# Nanobody replacements against a DUF1330 protein

The target was a DUF1330 domain-containing protein from Bradyrhizobium, possibly a single domain of it.

Target sequence: MKILYQYVAPKVGAKIRLIEGTAFVPATPFQPATERRAFAVTLDIPGEYATFERYHDVEYAAGAFISTCEMFGDVMMRNQVVFVP

Starting nanobody, numbered sequentially along the chain: QVQLVESGGGLVQAGGSLRLSCAASGFTSSDYFTWWYRQAPGKEREWVAAIYSKGNSTWYADSVKGRFTISRDNAKNTVYLQMNSLKPEDTAVYYCNVRERLPGGGVGNYWGQGTQVTVSA

This is the structural model for those sequences.
């Protein structure tokens, strides 16, 4: 699993991540079991609340990441998204 | 259409209490985040407190911790700000801000009209 972007919301301290990984694709009569690229958006409010949302498409995952950052960001402050190598 | 109505402001002496309300209607989801801000004359609007619709999470600015309490009543779609031990520096117009996660993606961002709180010495 690889973290592509991370955002730590100011004021509320929620941690939001865009993650890339692999998903298992079961075998069919026509092809063997495989793996494909998969994505997730995570929200973590330490000790309080956490979510993990899966996505097939990086563009949908990126959109969900951005909207989650908008939910938890302070509208009165500039927000910074950190690329995680 | 989402509508927010703030109420409960007024004039109070230092050490007193007020309870503000932010009544909301027209939400299309149960995933929303309510923030209180305040703005004194000649100053920038500043954050006061926040409450998330999921779980039990609340947050407060350092200047109000221990004096203010944010809460919600889901049956009434209303968020409250209980303000105790009020000081003259708490004098401001108080605004609620609500963000809701929209079913088609994106975020709705709504503001109330504001309610005046005046704390006299």
């Amino acid at each position: 699993m690889k973290i592509l972007y991370q955002y730590v919301a100011p004021k509320v301290g929620a941690k939001i991540r865009l993650i890339e990984g692999t998903a298992f694709v079961p075998a069919t009569p026509f092809q063997p079991a495989t793996e494909r690229r998969a994505f997730a958006v995570t929200l973590d409010i330490p000790g309080e609340y956490a979510t993990f949302e899966r996505y097939h498409d990086v563009e949908y995952a990126a959109g969900a990441f951005i909207s989650t950052c908008e939910m938890f960001g302070d509208v009165m402050m500039r927000n910074q998204v950190v690329f995680v190598p | 259409q989402v509508q927010l109505v703030e109420s409960g402001g007024g004039l109070v002496q230092a050490g007193g209490s007020l309870r503000l309300s932010c009544a909301a209607s027209g939400f299309t989801s149960s995933d929303y985040f309510t923030w209180w801000y305040r703005q004194a004359p000649g100053k920038e609007r500043e954050w006061v407190a926040a409450i998330y619709s999921k779980g039990n999470s609340t947050w407060y600015a350092d200047s109000v911790k221990g004096r203010f309490t944010i809460s919600r009543d889901n049956a009434k779609n209303t968020v409250y700000l209980q303000m105790n031990s009020l000081k003259p520096e708490d004098t401001a117009v108080y605004y609620c801000n609500v963000r809701e996660r929209l079913p088609g993606g994106g975020v709705g961002n709504y503001w109330g009209q504001g309610t005046q709180v005046t704390v006299s010495a």

All structures and outcomes here were computed predictions, and no affinity was measured.

## 1. F33N and R101P

Carrying F33N and R101P, the binder was predicted to bind far worse than the running best, the starting design. In CDR1, Phe33 had rested against target Val12, Met71 and Phe72. In CDR3, Arg101 had hydrogen-bonded to target Ser67 and Thr68. The candidate could not be placed reliably, perhaps because asparagine offered little hydrophobic surface and proline could not donate those bonds.

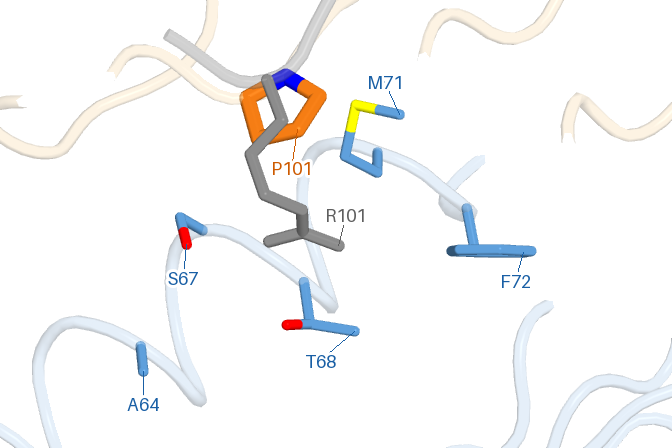
R101P is laid onto the earlier pose near target Ser67, Thr68 and Met71, with the old side chain gray, the new one orange and target residues blue. The close-ups each come from a single predicted structure, whose polar contacts are dashed; the text follows the consensus of the predictions, so the two can differ.

## 2. R99A and G106M

Due to R99A and G106M, both in CDR3, the modelled interaction was severely undermined. Binder Arg99 had hydrogen-bonded to the target backbone at Glu70, Met71 and Gly73, where a helix ends, while Gly106 had only grazed target Ser67. No dependable pose emerged. Alanine could not replace those bonds, though methionine may also have crowded the loop.

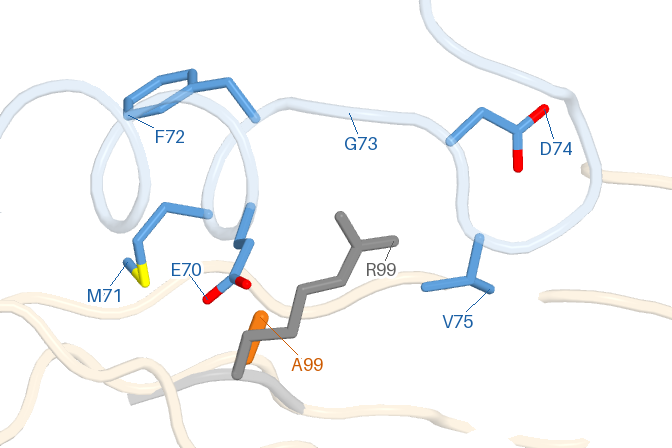
R99A is laid onto the earlier pose near target Glu70, Met71 and Gly73.

## 3. F33Y and Y52A

The predicted effect of F33Y and Y52A on affinity was strongly detrimental. Tyr52, in CDR2, had covered target Ile45, Tyr49 and Phe72. Alanine removed that ring, while the binder's Tyr33 brought a hydroxyl to a hydrophobic patch. Either could explain why the pose became uncertain.

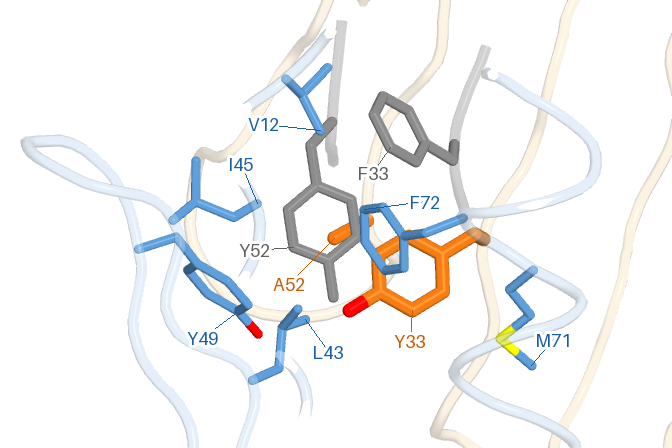
F33Y and Y52A are shown with target Val12, Ile45, Tyr49 and Phe72.

## 4. G55D and W59Y

The G55D and W59Y variant was predicted to bind the target far worse. In CDR2, Gly55 had brushed target Tyr49, and Trp59 had lain against target Val12 and Ile45, hydrogen-bonding to the Val12 backbone. No reliable arrangement remained. Tyrosine may have failed to reproduce the indole's bonding geometry, or aspartate may have disturbed the loop.

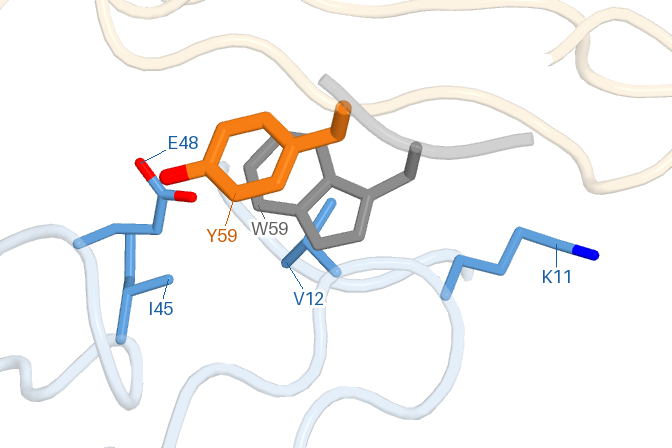
W59Y is shown with target Val12 and Ile45.

## 5. F33Y and S57H

Should F33Y and S57H be adopted, the prediction ran, the target would be held far more weakly. Ser57, in CDR2, had sat lightly against target Ile45 and Glu48, where histidine may have been too bulky. The pose was unresolved, and this second setback with binder Tyr33 suggested, without proving, that its hydroxyl was unwelcome.

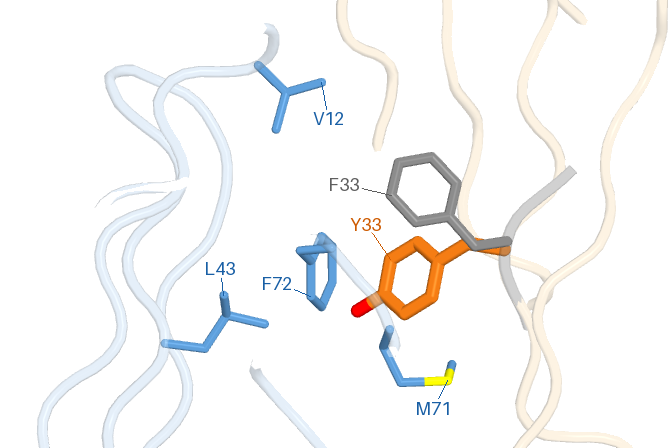
F33Y is shown with target Val12, Met71 and Phe72.

## 6. W59E and R101Y

Judged against the running best, W59E and R101Y conferred greatly diminished predicted binding. Glutamate replaced the binder's indole with a charge beside hydrophobic target Val12 and Ile45. Tyrosine lacked the flexible arginine arm that had reached target Ser67 and Thr68. Without a trustworthy pose, either change remained suspect.

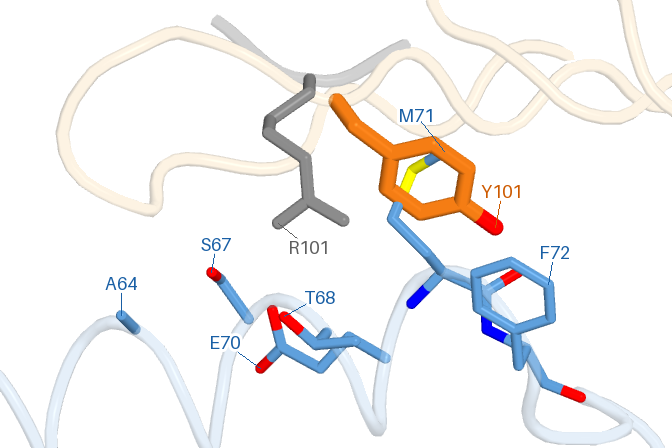
R101Y is laid onto the earlier pose near target Ser67, Thr68 and Met71.

## 7. D31N and S57R

Carrying D31N and S57R, the binder was expected to bind worse than the running best. Asp31, in CDR1, had made only glancing contact with target Met71. Arginine at binder position 57 might have paired with target Glu48, but no credible pose supported that. The slight original contacts did not explain the decline.

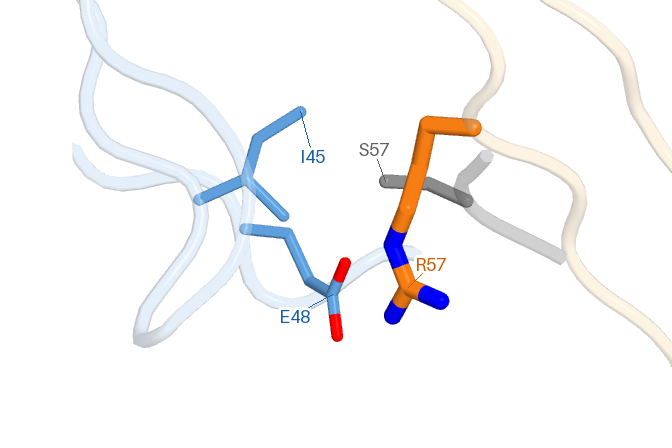
S57R is shown with target Ile45 and Glu48.

## 8. D31N and R99Y

Due to D31N and R99Y, the computed interaction was badly weakened, and its geometry was unclear. Binder Asp31 had been peripheral, so the likelier cause was losing Arg99. A tyrosine hydroxyl could hardly engage the target's helix end as a guanidinium group had.

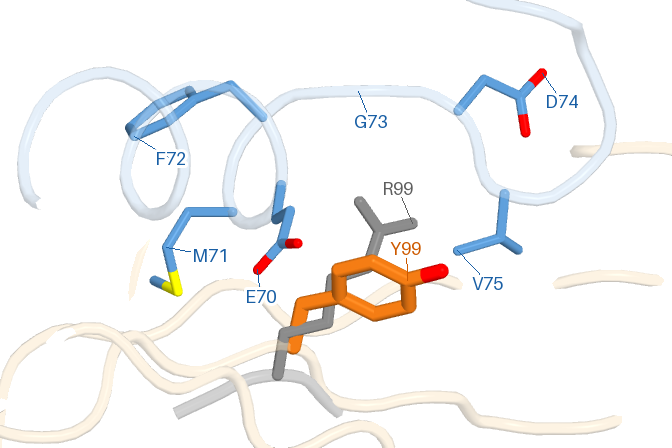
R99Y is laid onto the earlier pose near target Glu70, Met71 and Gly73.

## 9. V107T and N109D

The predicted effect of V107T and N109D on affinity was beneficial. In CDR3, Val107 had leaned on target Ser67, Glu70 and Met71. Threonine, similar in shape but bearing a hydroxyl, hydrogen-bonded to Ser67 and Glu70 and touched target Met76. Binder position 109 went from skimming target Val75 to contacting Met76.

Elsewhere, binder Arg101 gained a salt bridge with target Glu53, and Tyr52 reached target Leu43. Binder Tyr37 and Trp111 left target Val75, and Arg99 lost its bond to the target's Met71 backbone. The new polar contacts plausibly outweighed these losses, though neither replacement was tested alone. Both were carried forward in the new running best.

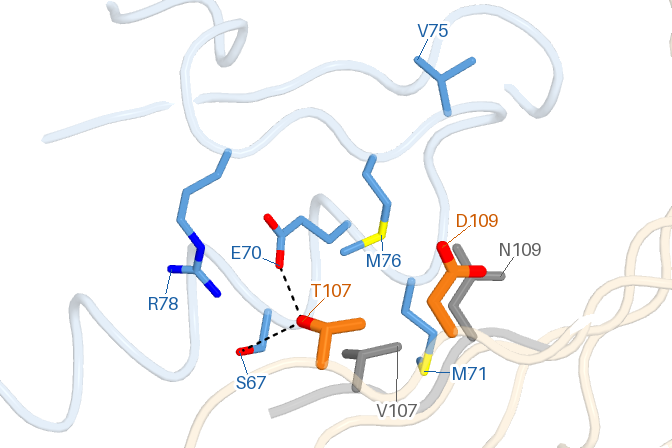
V107T and N109D are shown with target Ser67, Glu70, Val75 and Met76.

## 10. R99L and T107V

The R99L and T107V variant was predicted to bind much worse, with no settled pose. The binder gave up the side chains that had hydrogen-bonded to target Ser67, Glu70 and Gly73. Since Val107 had supported a pose in the starting design, Leu99 seemed the larger problem.

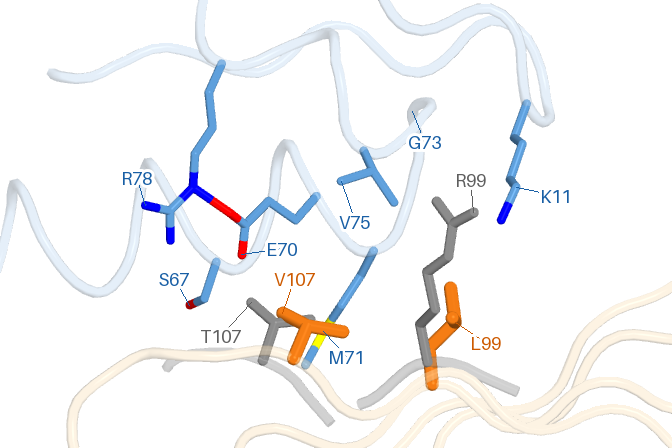
R99L and T107V are shown with target Ser67, Glu70, Met71 and Gly73.

## 11. R99I and T107W

Were R99I and T107W adopted, the target was expected to be held far more loosely. Isoleucine could not bond to the target backbone at Glu70 and Gly73, and tryptophan put a large ring where threonine had fitted against target Ser67 and Glu70. The uncertain pose suggested that hydrophobic bulk was a poor substitute here.

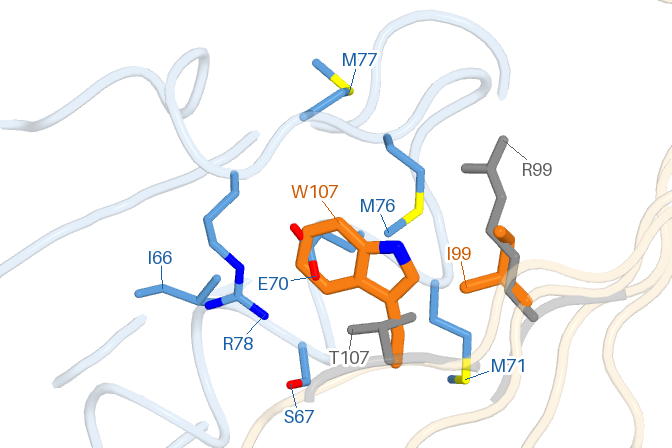
T107W and R99I are laid onto the earlier pose near target Ser67, Glu70 and Met71.

## 12. Y52F and R99K

Judged against the running best, Y52F and R99K sharply reduced predicted binding. Although both were conservative, the candidate found no convincing placement. Phenylalanine kept the ring that had covered target Leu43, Ile45, Tyr49 and Phe72, and lysine kept the positive charge. Arginine's spread of hydrogen-bond donors may therefore have mattered, though the lost tyrosine hydroxyl could have too.

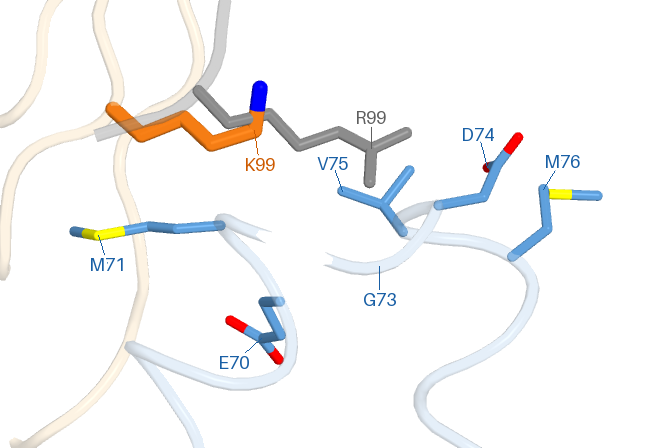
R99K is shown with target Glu70, Met71 and Gly73.

## 13. W35D and T107Y

Carrying W35D and T107Y, the binder was predicted to bind worse than the running best. In CDR1, Trp35 had spanned target Lys11, Val12, Phe72, Gly73 and Asp74, whereas aspartate made no lasting contact. Binder Tyr107 still touched target Glu70 but lost threonine's hydrogen bonds, and Asp109 left target Met76. New contacts from binder Asp31 and Arg99 to target Met71 apparently did not compensate.

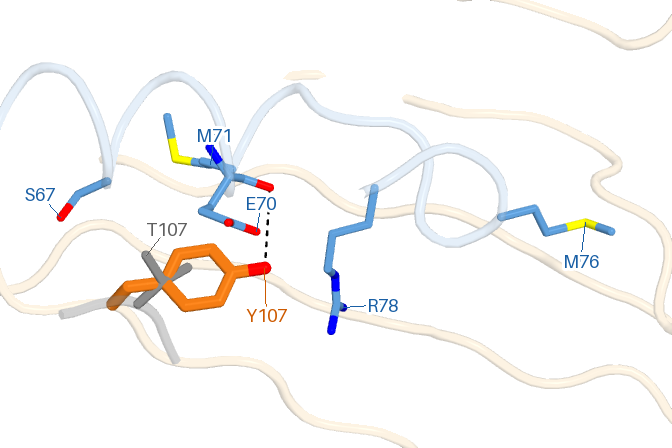
T107Y is shown with target Ser67, Glu70 and Met76.

## 14. K54W and T107Y

Due to K54W and T107Y, the predicted interaction was heavily undermined. Lys54, in CDR2, had lain along target Tyr49. Binder Tyr107 had allowed a pose in the previous candidate, so the lack of a reliable one here hinted that tryptophan fitted poorly in lysine's place.

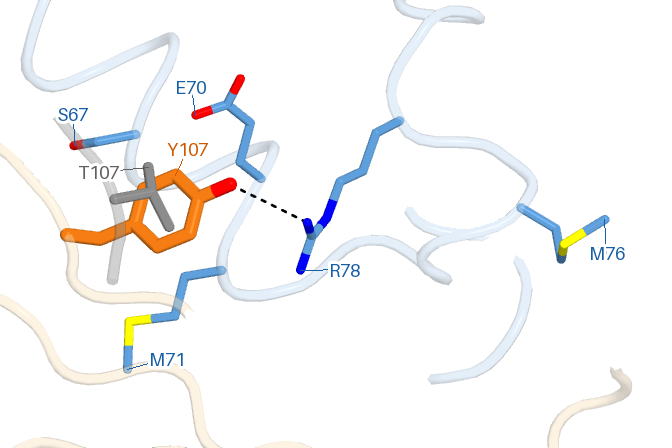
T107Y is shown with target Ser67, Glu70 and Met71.

## 15. S57T and R99E

The expected effect of S57T and R99E on affinity was highly detrimental, and the pose was indeterminate. Threonine added only a methyl group near target Ile45 and Glu48. Glutamate seemed more disruptive, putting negative charge by the target's backbone oxygens and acidic Glu70, where arginine had donated hydrogen bonds.

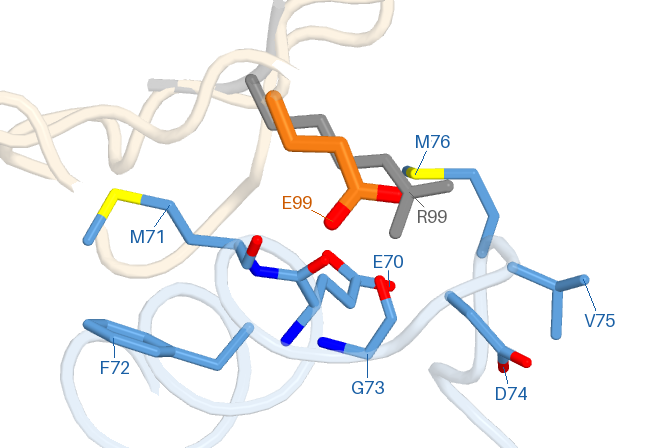
R99E is laid onto the earlier pose near target Glu70, Gly73 and Asp74.

## 16. F33V and G55A

The F33V and G55A variant was predicted to bind the target better. Binder Val33 kept phenylalanine's contacts with target Met71 and Phe72 but gave up Val12. Binder Ala55 settled against target Tyr49, which glycine had scarcely reached.

Binder Trp35 gained a hydrogen bond to the target's Met71 backbone. Binder Arg101 exchanged its bond to target Thr68 for one to target Tyr55 and touched Met71. A smaller hydrophobic residue may have let its neighbors seat better, but the added methyl could equally have helped. Both replacements joined the running best.

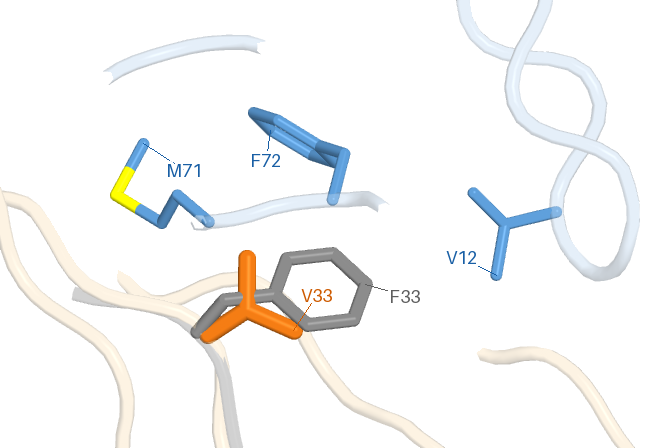
F33V is shown with target Val12, Met71 and Phe72.

## 17. V33F and W59A

With V33F and W59A adopted, the modelled hold on the target was far weaker. Binder Phe33 regained target Val12. Ala59 still touched Val12 but lost the backbone hydrogen bond and target Ile45. Binder Trp35 also left Val12 and Ser57 left Ile45, while the backbone of binder Asn56 bonded to target Glu48. Phe33 had served in earlier running bests, so losing the indole probably cost more.

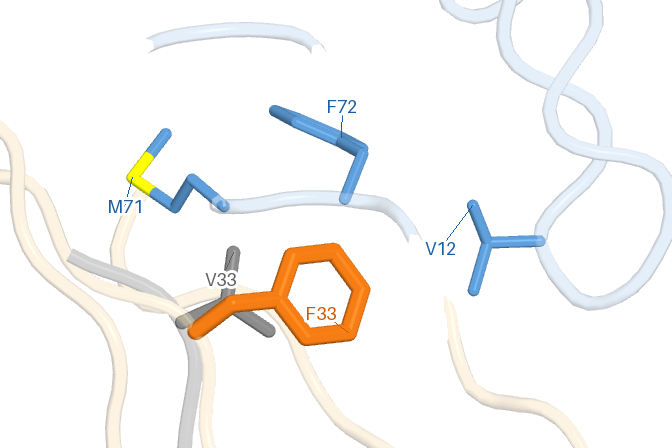
V33F is shown with target Val12, Met71 and Phe72.

## What the predictions favored

Candidate 16 was best overall, carrying F33V, G55A, V107T and N109D. It was predicted to bind far better than the start, with moderate confidence in its interface.

Final sequence: QVQLVESGGGLVQAGGSLRLSCAASGFTSSDYVTWWYRQAPGKEREWVAAIYSKANSTWYADSVKGRFTISRDNAKNTVYLQMNSLKPEDTAVYYCNVRERLPGGGTGDYWGQGTQVTVSA

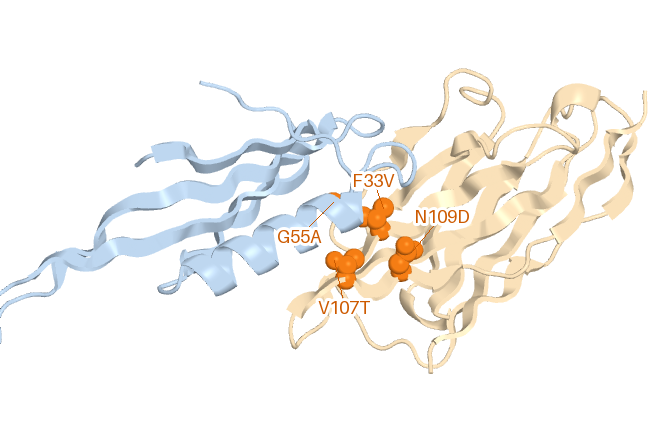
The whole final complex is shown with the target pale blue, the binder pale orange and side chains differing from the start as orange spheres.

Because replacements came in pairs, preferences at single positions remained inferences. Along the target's helix, the predictions favored hydrogen-bonding binder side chains: Arg99 for the Glu70 and Gly73 backbone, and Thr107 for Ser67 and Glu70. Binder Arg101 reached across to target Glu53 and Tyr55.

Against the target's hydrophobic surface, they favored aromatic binder residues: Trp35 over Val12 and Phe72, Trp59 over Val12 and Ile45, and Tyr52 over Leu43, Ile45, Tyr49 and Phe72. Small nonpolar side chains suited binder positions 33 and 55. The framework contributed Tyr37, bonded to target Asp74, and Trp47, against target Lys11.

The predictions disfavored every tested substitute for binder Arg99, even lysine. They also argued against removing those aromatic rings, putting polar groups at binder position 33, or adding bulk at binder positions 54, 57 and 107.